How can a binder cover a patch of nonpolar side chains without stranding the charged groups among them? This site, on a response regulator from Myxococcota (the sequence may be a single domain), spans helices and a loop where methionine, leucine, isoleucine and proline mix with lysine, arginine and glutamate. Shielding hydrocarbon from water generally pays, whereas burying a charge without a partner is costly.

The target sequence: MRILVVEDQDSIRKMIEALVQARGYSVTAVANGAKAIDVATTDPPKLVLLDLMLPGQYDGFEVCRRLRADPTTRSIPVIIISALDDPDSRAKATDAGANAYYTKPFSPIALLKEIERQVGAG

The starting binder, a nanobody: QVQLVESGGGLVQPGGSLRLSCAASGFTFSKYVMNWYRQVPGQGLEWVTSILSTGLTSYADSVKGRFTVSRDNPKSTVSLQMNSLKPEDTGVYYCMAFSLRNISEPHWGQGTQVTVSS

Co-folded model of the target and the binder:
Amino acid sequence: MRILVVEDQDSIRKMIEALVQARGYSVTAVANGAKAIDVATTDPPKLVLLDLMLPGQYDGFEVCRRLRADPTTRSIPVIIISALDDPDSRAKATDAGANAYYTKPFSPIALLKEIERQVGAG
Amino acid sequence: QVQLVESGGGLVQPGGSLRLSCAASGFTFSKYVMNWYRQVPGQGLEWVTSILSTGLTSYADSVKGRFTVSRDNPKSTVSLQMNSLKPEDTGVYYCMAFSLRNISEPHWGQGTQVTVSS
Repeated sequence: MRILVVEDQDSIRKMIEALVQARGYSVTAVANGAKAIDVATTDPPKLVLLDLMLPGQYDGFEVCRRLRADPTTRSIPVIIISALDDPDSRAKATDAGANAYYTKPFSPIALLKEIERQVGAG
Repeated sequence: QVQLVESGGGLVQPGGSLRLSCAASGFTFSKYVMNWYRQVPGQGLEWVTSILSTGLTSYADSVKGRFTVSRDNPKSTVSLQMNSLKPEDTGVYYCMAFSLRNISEPHWGQGTQVTVSS
């Protein structure tokens, strides 16, 4: 079962990889939105962990919108992990089709519980 | 039986330092994620920091740069060095442990009081 991690900060990416790999998931990690879209459409993951603030052409809102527009990726659960905590950013993430929103920094156990809720790890 | 026992709390002036310790027993300490939480007056339980079995750490923004978590696997202890303490750091600090093999059963200590007051 593969998780796509879209996060440009090395320390956060390494933490997420360590947690999800220890739970038995395989991980593909990318640092920008264009690569995230390419990977998700070429080899669809079971779940996407998505930062809103990404370098390059596509921010996390646009990545989420594009995943929802494509039939091959439309149903993939998307958990937002973002430093943005204002109501406007949360509303935009919901409108773009995100399934959950977590503010960075996050507790490891809370993130793992949400991942497993989304993928139905039972 | 699993036990987590916190110590090192106390009264300190703003700008001061404290070092909390949590002694663990009853499980394979080196395999567990160790965590600090706090109950701040007027607020719910707040995650402070975690340290993975690999040594990777994560901190809440409110403490980053001021607090340092560390673990000593041979002694089965986790420590929290708290520097530049502020009145808003006042609360009961709890040690928590969970296994990546079973995240539904975290273990909690009874807590130690930290009071930052002039």

All structures and outcomes described here are computed predictions, and none comes from an experiment. Residues are numbered sequentially along each chain, not by an antibody scheme. Mutations always belong to the binder, whose variable loops are CDR1, CDR2 and CDR3. Each design is made from, and compared with, the best one so far, called the reference.

What happens when the starting nanobody takes p.Ser58Ile in CDR2 and p.Leu100Val in CDR3?

The pair is predicted to boost binding, and this design becomes the reference. Ser58 only grazes target Met15 and Phe106, whereas the larger, nonpolar isoleucine rests against target Pro105 and Pro108. Val100 keeps leucine's contact with target Ala22 and its backbone hydrogen bond to Arg23, and adds packing against target Arg23 and Leu112. Binder Phe98 now reaches Leu112 too. Better nonpolar coverage is a plausible cause, though neither mutation can be credited alone.

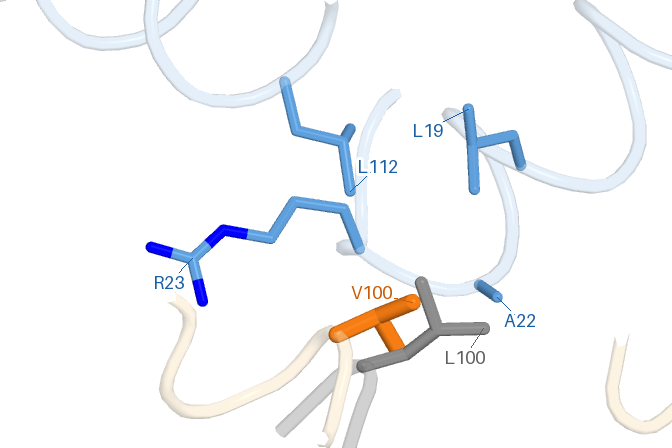
The p.Leu100Val site, with the old side chain in gray, the new one in orange and target Leu19, Ala22, Arg23 and Leu112 in blue. Throughout, dashed lines are the polar contacts of just the one model drawn; the text counts only contacts that most of the models share.

How does the design fare with p.Asn35Asp in CDR1, plus p.Ser50Glu and p.Tyr59Arg in CDR2?

It ranks far lower, and no reliable binding arrangement emerges. In the reference, Ser50 sits against target Pro108, Asn35 brushes the same ring and Tyr59 skims target Pro105. Proline rings offer no countercharge, so placing charged groups beside them probably carries an uncompensated cost.

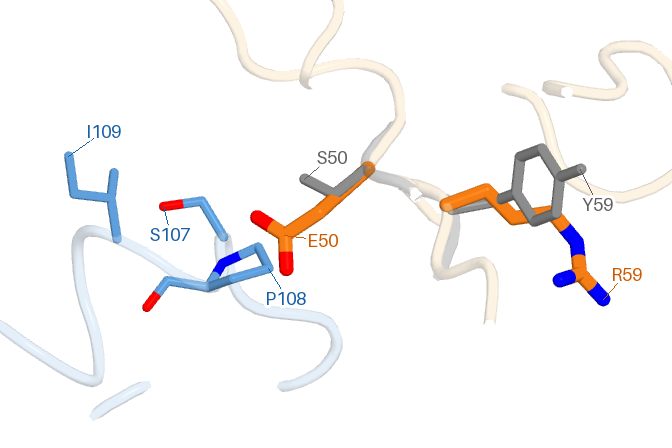
The mutations p.Ser50Glu and p.Tyr59Arg, overlaid on the reference pose beside target Ser107, Pro108 and Ile109.

What do p.Leu52His in CDR2 and p.Arg101Pro in CDR3 do together?

They are expected to reduce affinity sharply, leaving the binder's placement uncertain. Histidine puts a polar ring where Leu52 meets target Leu19. Proline restricts the backbone and removes its amide hydrogen at a position whose main chain hydrogen-bonds to target Arg23. Either change could be responsible.

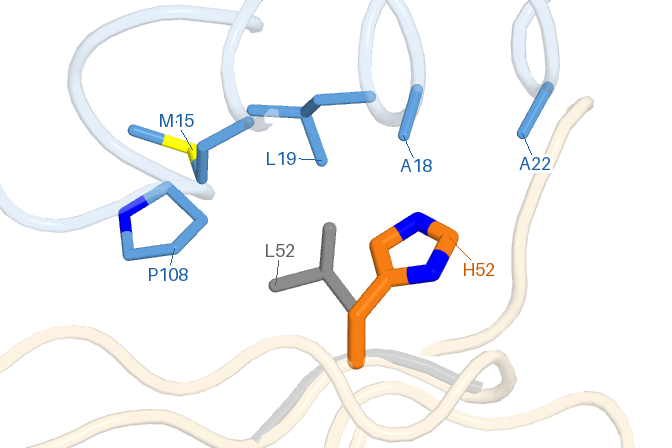
The mutation p.Leu52His, laid onto the reference pose near target Met15, Ala18, Leu19 and Pro108.

What about p.Ser50Thr and p.Leu56Val in CDR2, combined with p.Arg101Asn?

This design is disfavored by the calculation. Thr50 preserves the contact with target Pro108, and Val56 settles against target Met15, which leucine only grazed. Asn101, however, loses the backbone hydrogen bond to target Arg23. Binder Ile58 also gives up its packing with target Pro105, as does binder Phe98 with target Pro108. These losses appear to outweigh the gain.

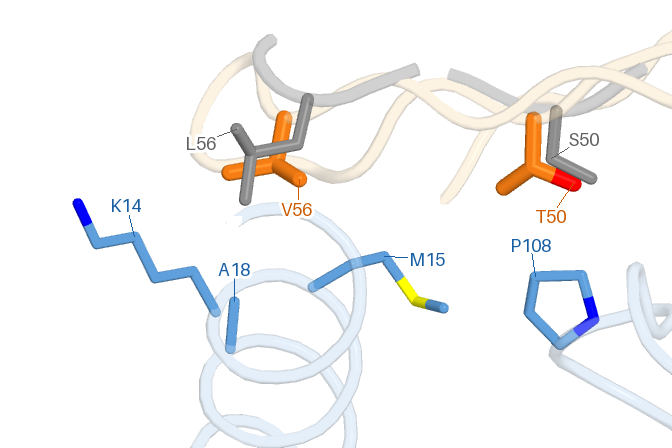
The mutations p.Leu56Val and p.Ser50Thr with target Lys14, Met15, Ala18 and Pro108.

What follows from exchanging nonpolar residues through p.Leu52Ile, p.Ile58Phe and, in CDR3, p.Phe98Met?

The set is predicted to diminish binding greatly, and its contacts cannot be assigned with confidence. In the reference, Leu52 meets target Leu19, Ile58 covers target Pro105 and Pro108, and Phe98 spans target Pro108, Ile109 and Leu112. Every replacement is still hydrophobic, which suggests that branching, bulk or ring shape matters at one or more of these positions.

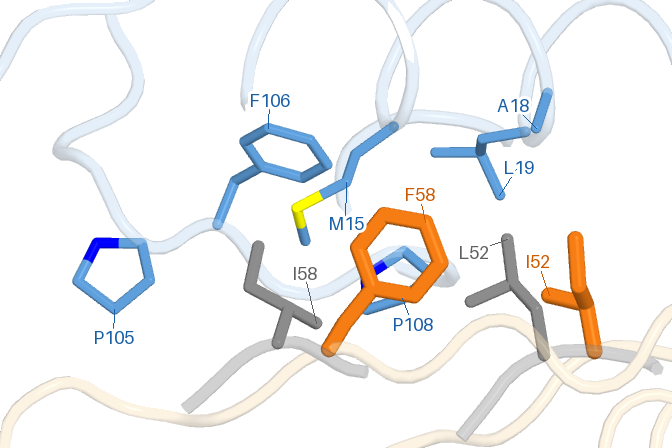
The mutations p.Ile58Phe and p.Leu52Ile near target Met15, Leu19, Pro105 and Pro108.

Where does a design with p.Tyr59Lys and p.Phe98Tyr rank?

It ranks much lower, with no dependable model of the complex. Tyrosine adds a hydroxyl to the ring lying against target Pro108, Ile109 and Leu112, whose side chains cannot hydrogen-bond to it. That may be costly, but the accompanying lysine, which replaces a light aromatic contact with target Pro105, could also contribute.

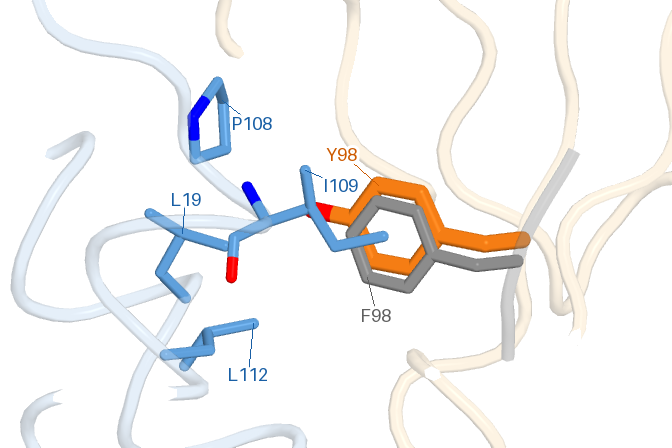
The mutation p.Phe98Tyr among target Leu19, Pro108, Ile109 and Leu112.

How does the calculation treat p.Asn35Ile with the CDR3 mutations p.Phe98Trp and p.Asn102Ile?

It strongly disfavors them and cannot place the binder securely. Asn35 and Asn102 make only glancing contact with target Pro108 and Arg23, respectively, while Phe98 is closely engaged. Tryptophan may be too large for that spot, although the loss of either asparagine could instead disturb the binder's loops.

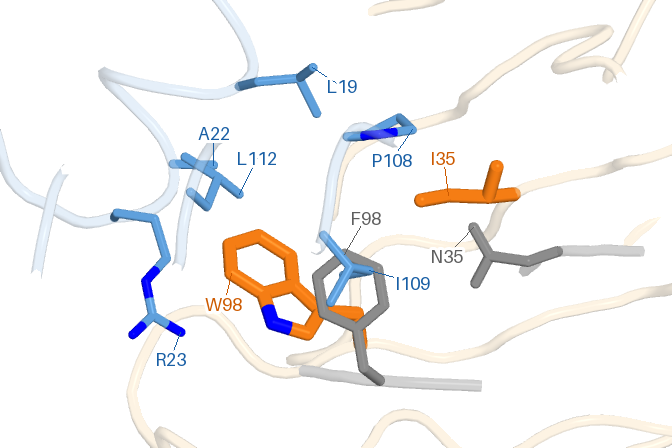
The mutations p.Phe98Trp and p.Asn35Ile with target Leu19, Pro108, Ile109 and Leu112.

What is the effect of p.Thr54Val and p.Leu56Phe in CDR2, with p.Ile103Leu in CDR3?

They are expected to enhance affinity, and all three pass into the new reference. Phe56 lies against target Lys14, Met15 and Ala18, which leucine merely brushed. Val54 just reaches Ala18, where threonine had no lasting contact, and Leu103 retains isoleucine's contacts with target Leu112 and Lys113. Binder Ile58 loses its packing with target Pro105, and binder Arg101 its backbone hydrogen bond to target Arg23. The broad aromatic ring may more than compensate, but it is not tested alone.

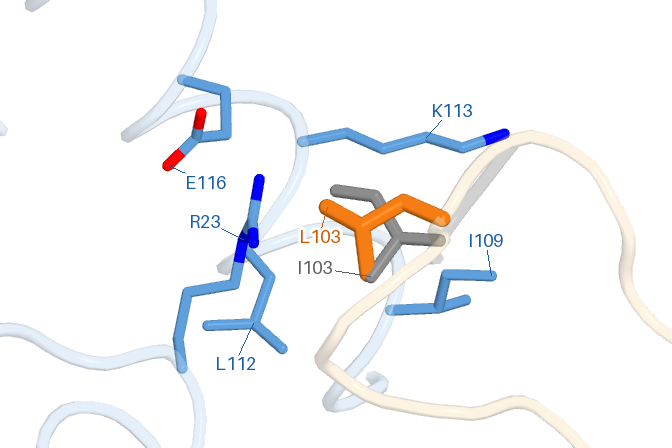
The mutation p.Ile103Leu beside target Arg23, Ile109, Leu112, Lys113 and Glu116.

What if CDR3 receives p.Val100Leu, p.Arg101Tyr and p.Leu103His?

Predicted binding is greatly diminished, and the docking becomes unreliable. Val100 fits against target Ala22, Arg23 and Leu112 in the reference, with Arg101 only skimming Arg23. Histidine may be a poor substitute for Leu103 against target Leu112 and the hydrocarbon stem of Lys113. The starting design accommodates Leu100, so that reversal seems unlikely to be the whole explanation.

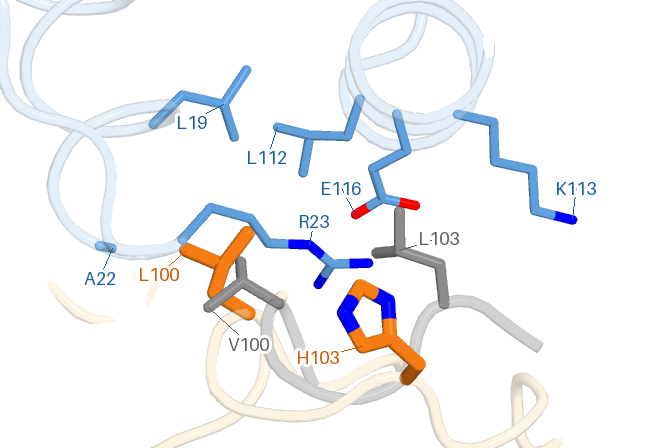
The mutations p.Val100Leu and p.Leu103His with target Ala22, Arg23, Leu112 and Lys113.

How do p.Phe56Leu, p.Ile58Asn and p.Arg101Gln compare with the reference?

The design ranks about the same, so the reference is kept. Of the ring's target partners, Leu56 holds only Met15. Asn58 keeps target Met15 and trades Pro108 for a hydrogen bond to the backbone of target Phe106. Gln101 bonds to the backbone of target Ala22 and restores the main-chain bond to Arg23. Packing is lost between binder Leu52 and target Pro108, and between binder Val100 and target Arg23. New hydrogen bonds seem to offset the reduced coverage.

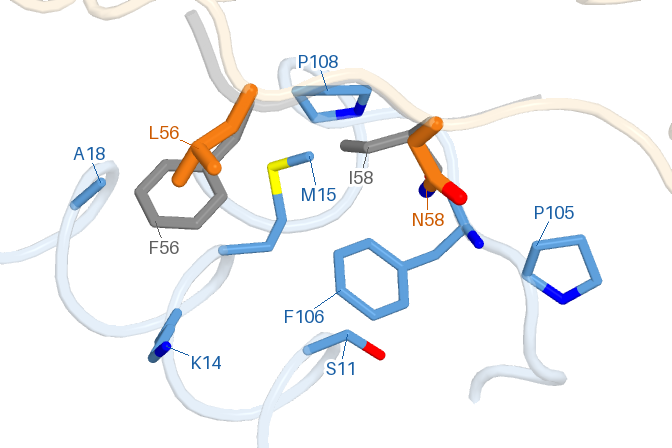
The mutations p.Phe56Leu and p.Ile58Asn near target Lys14, Met15, Ala18, Phe106 and Pro108.

What comes of p.Val33Ile in CDR1 alongside p.Phe98Leu and p.Val100Ala?

Affinity is expected to fall steeply, and no trustworthy complex results. Leucine offers less surface than Phe98 to target Pro108, Ile109 and Leu112, and alanine offers less than Val100 around target Ala22 and Arg23. Together they may leave the interface underfilled. Enlarging Val33, which brushes target Pro108, has an effect that cannot be separated from theirs.

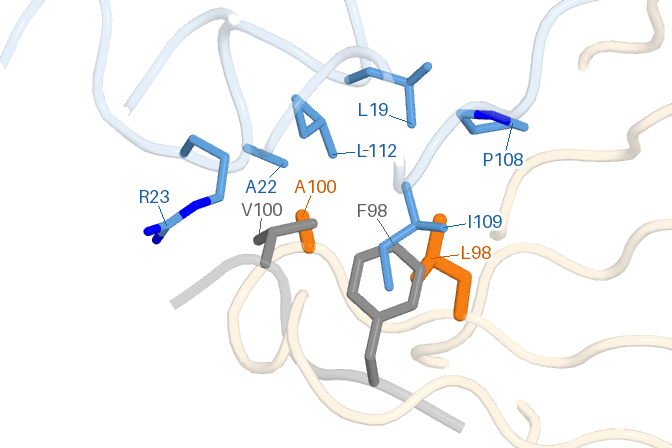
The mutations p.Val100Ala and p.Phe98Leu facing target Ala22, Arg23, Pro108, Ile109 and Leu112.

What happens with p.Ser99Asn, p.Ser104Asp and p.Pro106Ile, all in CDR3?

The calculation favors this design, which becomes the reference. None of the original residues contacts the target steadily, and among the replacements only Ile106 does, meeting target Ile109. Binder Arg101 gains a hydrogen bond to the backbone of target Ala22 and regains its main-chain bond to target Arg23. Binder Leu103 also reaches Arg23, while Val100 loses target Leu112. The added nonpolar contact may help, as may a shift in loop shape.

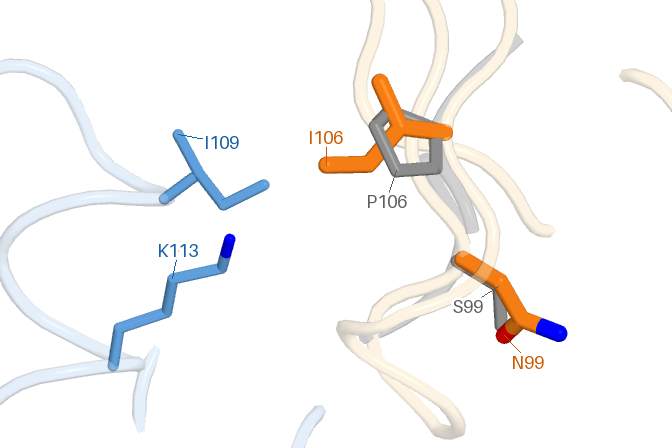
The mutations p.Pro106Ile and p.Ser99Asn with target Ile109 and Lys113.

How does the nanobody respond to p.Leu52Pro, p.Tyr59Ser and p.Leu103Gly?

It ranks far lower and has no well-defined position on the target. Glycine deletes the side chain that meets target Arg23, Leu112 and Lys113. Proline replaces the leucine bridging target Leu19 and Pro108, and serine removes a ring near target Pro105. Lost packing and altered backbone flexibility are both plausible causes.

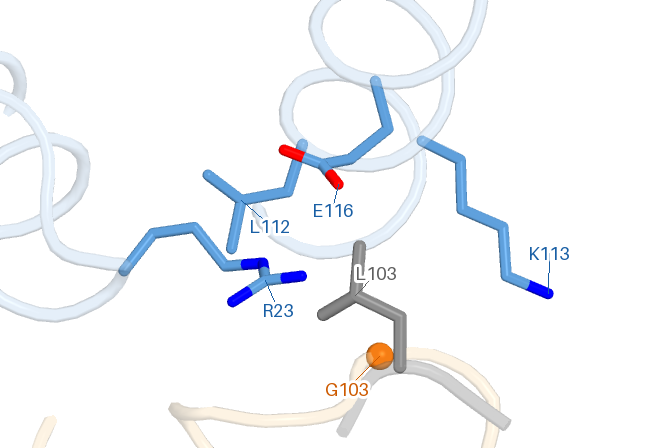
The mutation p.Leu103Gly, superimposed on the reference pose beside target Arg23, Leu112, Lys113 and Glu116.

What does p.Val100Leu do when paired with p.Arg101Ala?

The pair is predicted to diminish binding. Leu100 keeps the backbone hydrogen bond to target Arg23 but loses valine's contact with target Ala22. Ala101 makes neither of arginine's hydrogen bonds, to Ala22 or Arg23. Since alanine has the same backbone groups, the loss of a main-chain bond suggests that side chains help position this loop.

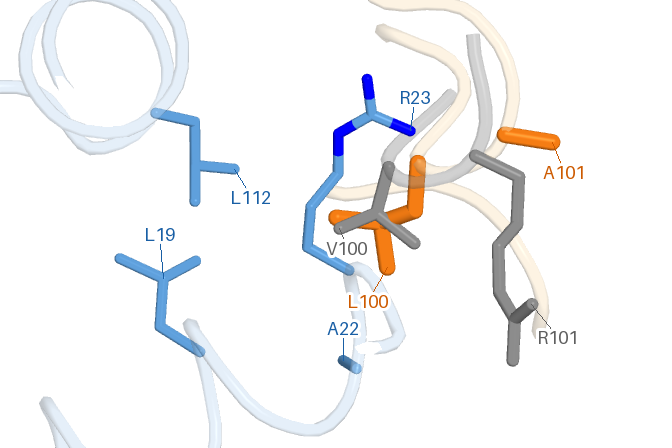
The mutations p.Val100Leu and p.Arg101Ala near target Leu19, Ala22, Arg23 and Leu112.

Where do p.Ile58Lys, p.Val100Phe and p.Ile106Leu leave the design?

It is heavily disfavored by the calculation, and its new contacts remain unresolved. Lysine brings a charge to where Ile58 meets target Met15 and Pro108. Phenylalanine may crowd valine's place by target Ala22, and leucine changes the branching against target Ile109. The share of each is unknown.

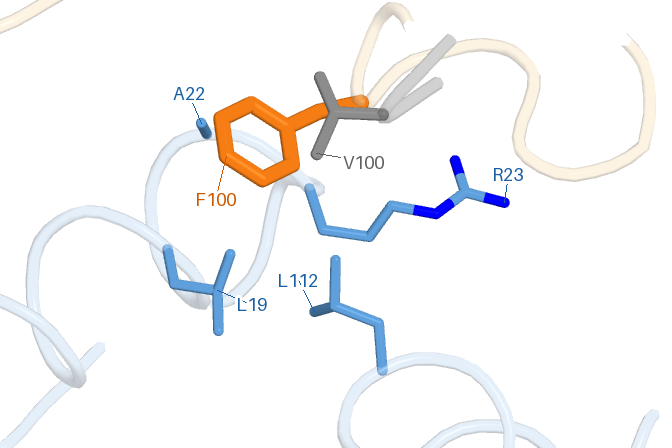
The mutation p.Val100Phe with target Leu19, Ala22, Arg23 and Leu112.

What is predicted for p.Ile58Leu, p.Arg101Asn and p.Leu103Lys?

They are expected to reduce affinity markedly, with no convincing bound arrangement. Lys103 would put a positive charge near target Arg23 and Lys113, where leucine supplies neutral packing, so repulsion is plausible. Asparagine may not sustain the hydrogen bonds of Arg101, and Leu58 may fit target Met15 and Pro108 differently from isoleucine.

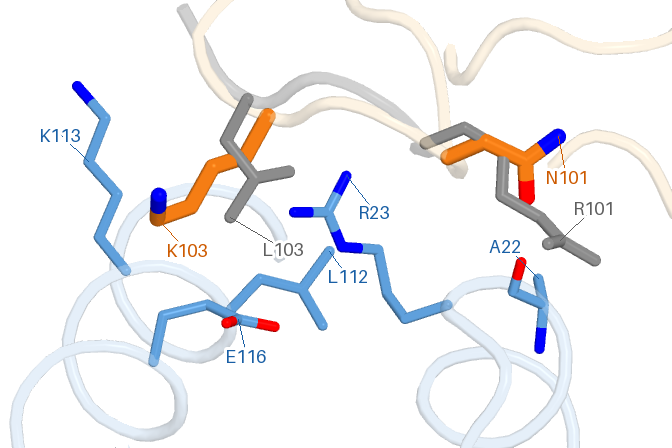
The mutations p.Leu103Lys and p.Arg101Asn beside target Ala22, Arg23, Leu112, Lys113 and Glu116.

How does a design carrying p.Ser50Lys, p.Leu52Gly and p.Leu103Pro fare?

It ranks much lower, and the complex cannot be modelled with confidence. A long, charged lysine replaces the small serine against target Pro108, while glycine removes the side chain touching target Leu19 and Pro108. Proline probably cannot match the reach of Leu103 across target Arg23, Leu112 and Lys113. Both CDR2 and CDR3 may therefore lose their footing.

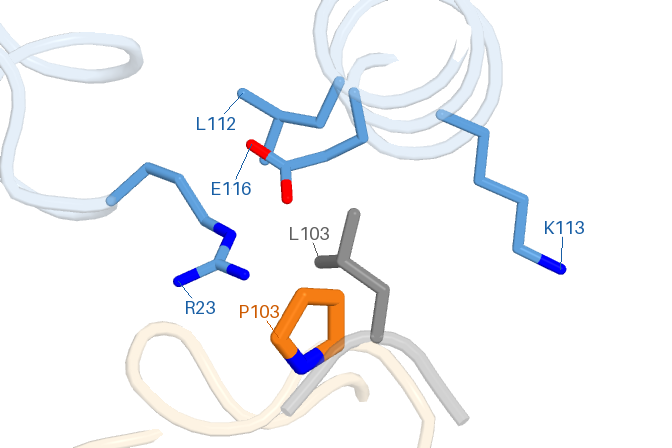
The mutation p.Leu103Pro, placed on the reference pose near target Arg23, Leu112, Lys113 and Glu116.

Which design ranks highest overall?

It is the one combining p.Thr54Val, p.Leu56Phe, p.Ser58Ile, p.Ser99Asn, p.Leu100Val, p.Ile103Leu, p.Ser104Asp and p.Pro106Ile. It ranks far above the starting nanobody, and its interface is predicted with confidence.

Its sequence: QVQLVESGGGLVQPGGSLRLSCAASGFTFSKYVMNWYRQVPGQGLEWVTSILSVGFTIYADSVKGRFTVSRDNPKSTVSLQMNSLKPEDTGVYYCMAFNVRNLDEIHWGQGTQVTVSS

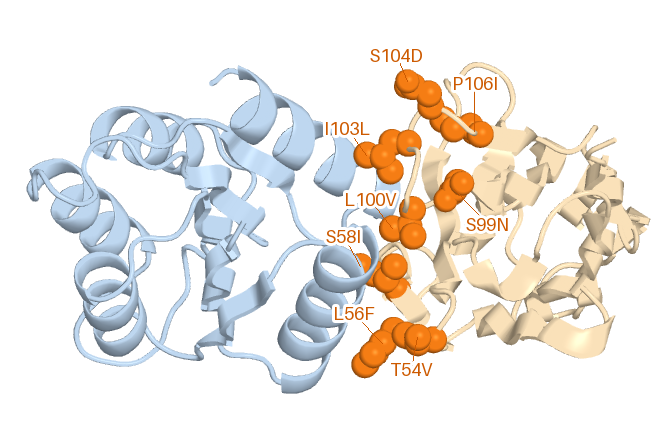
The whole final complex, with the target in pale blue, the binder in pale orange and side chains that differ from the start as orange spheres.

What, then, does this target want from a binder?

The predictions favor closely fitted nonpolar side chains around target Pro108, Ile109 and Leu112. Binder Phe98 spans this patch, with a small Ser50 and a hydrophobic Leu52 at Pro108, and Met96 and Ile106 at Ile109. Leu52 also covers target Leu19. From the binder's framework, Trp47 lies along target Pro105 through Pro108 and Asp61 meets Pro105, though these two, like Met96, are never varied.

Around target Met15, the preferred design uses an aromatic Phe56 and a branched Ile58, although an alternative with less packing and more hydrogen bonds ranks similarly. At target Ala22 and Arg23, the predictions favor a compact Val100 and a long polar residue at binder position 101, where both arginine and glutamine can form the hydrogen bonds. Binder position 103 suits an aliphatic side chain, leucine or isoleucine, against target Leu112 and Lys113.

The predictions argue against replacing binder Leu52 or Phe98, adding charge at binder positions 50, 58, 59 or 103, and putting glycine or proline in place of contacting residues. Because every design changes several residues at once, these preferences are inferences from combinations.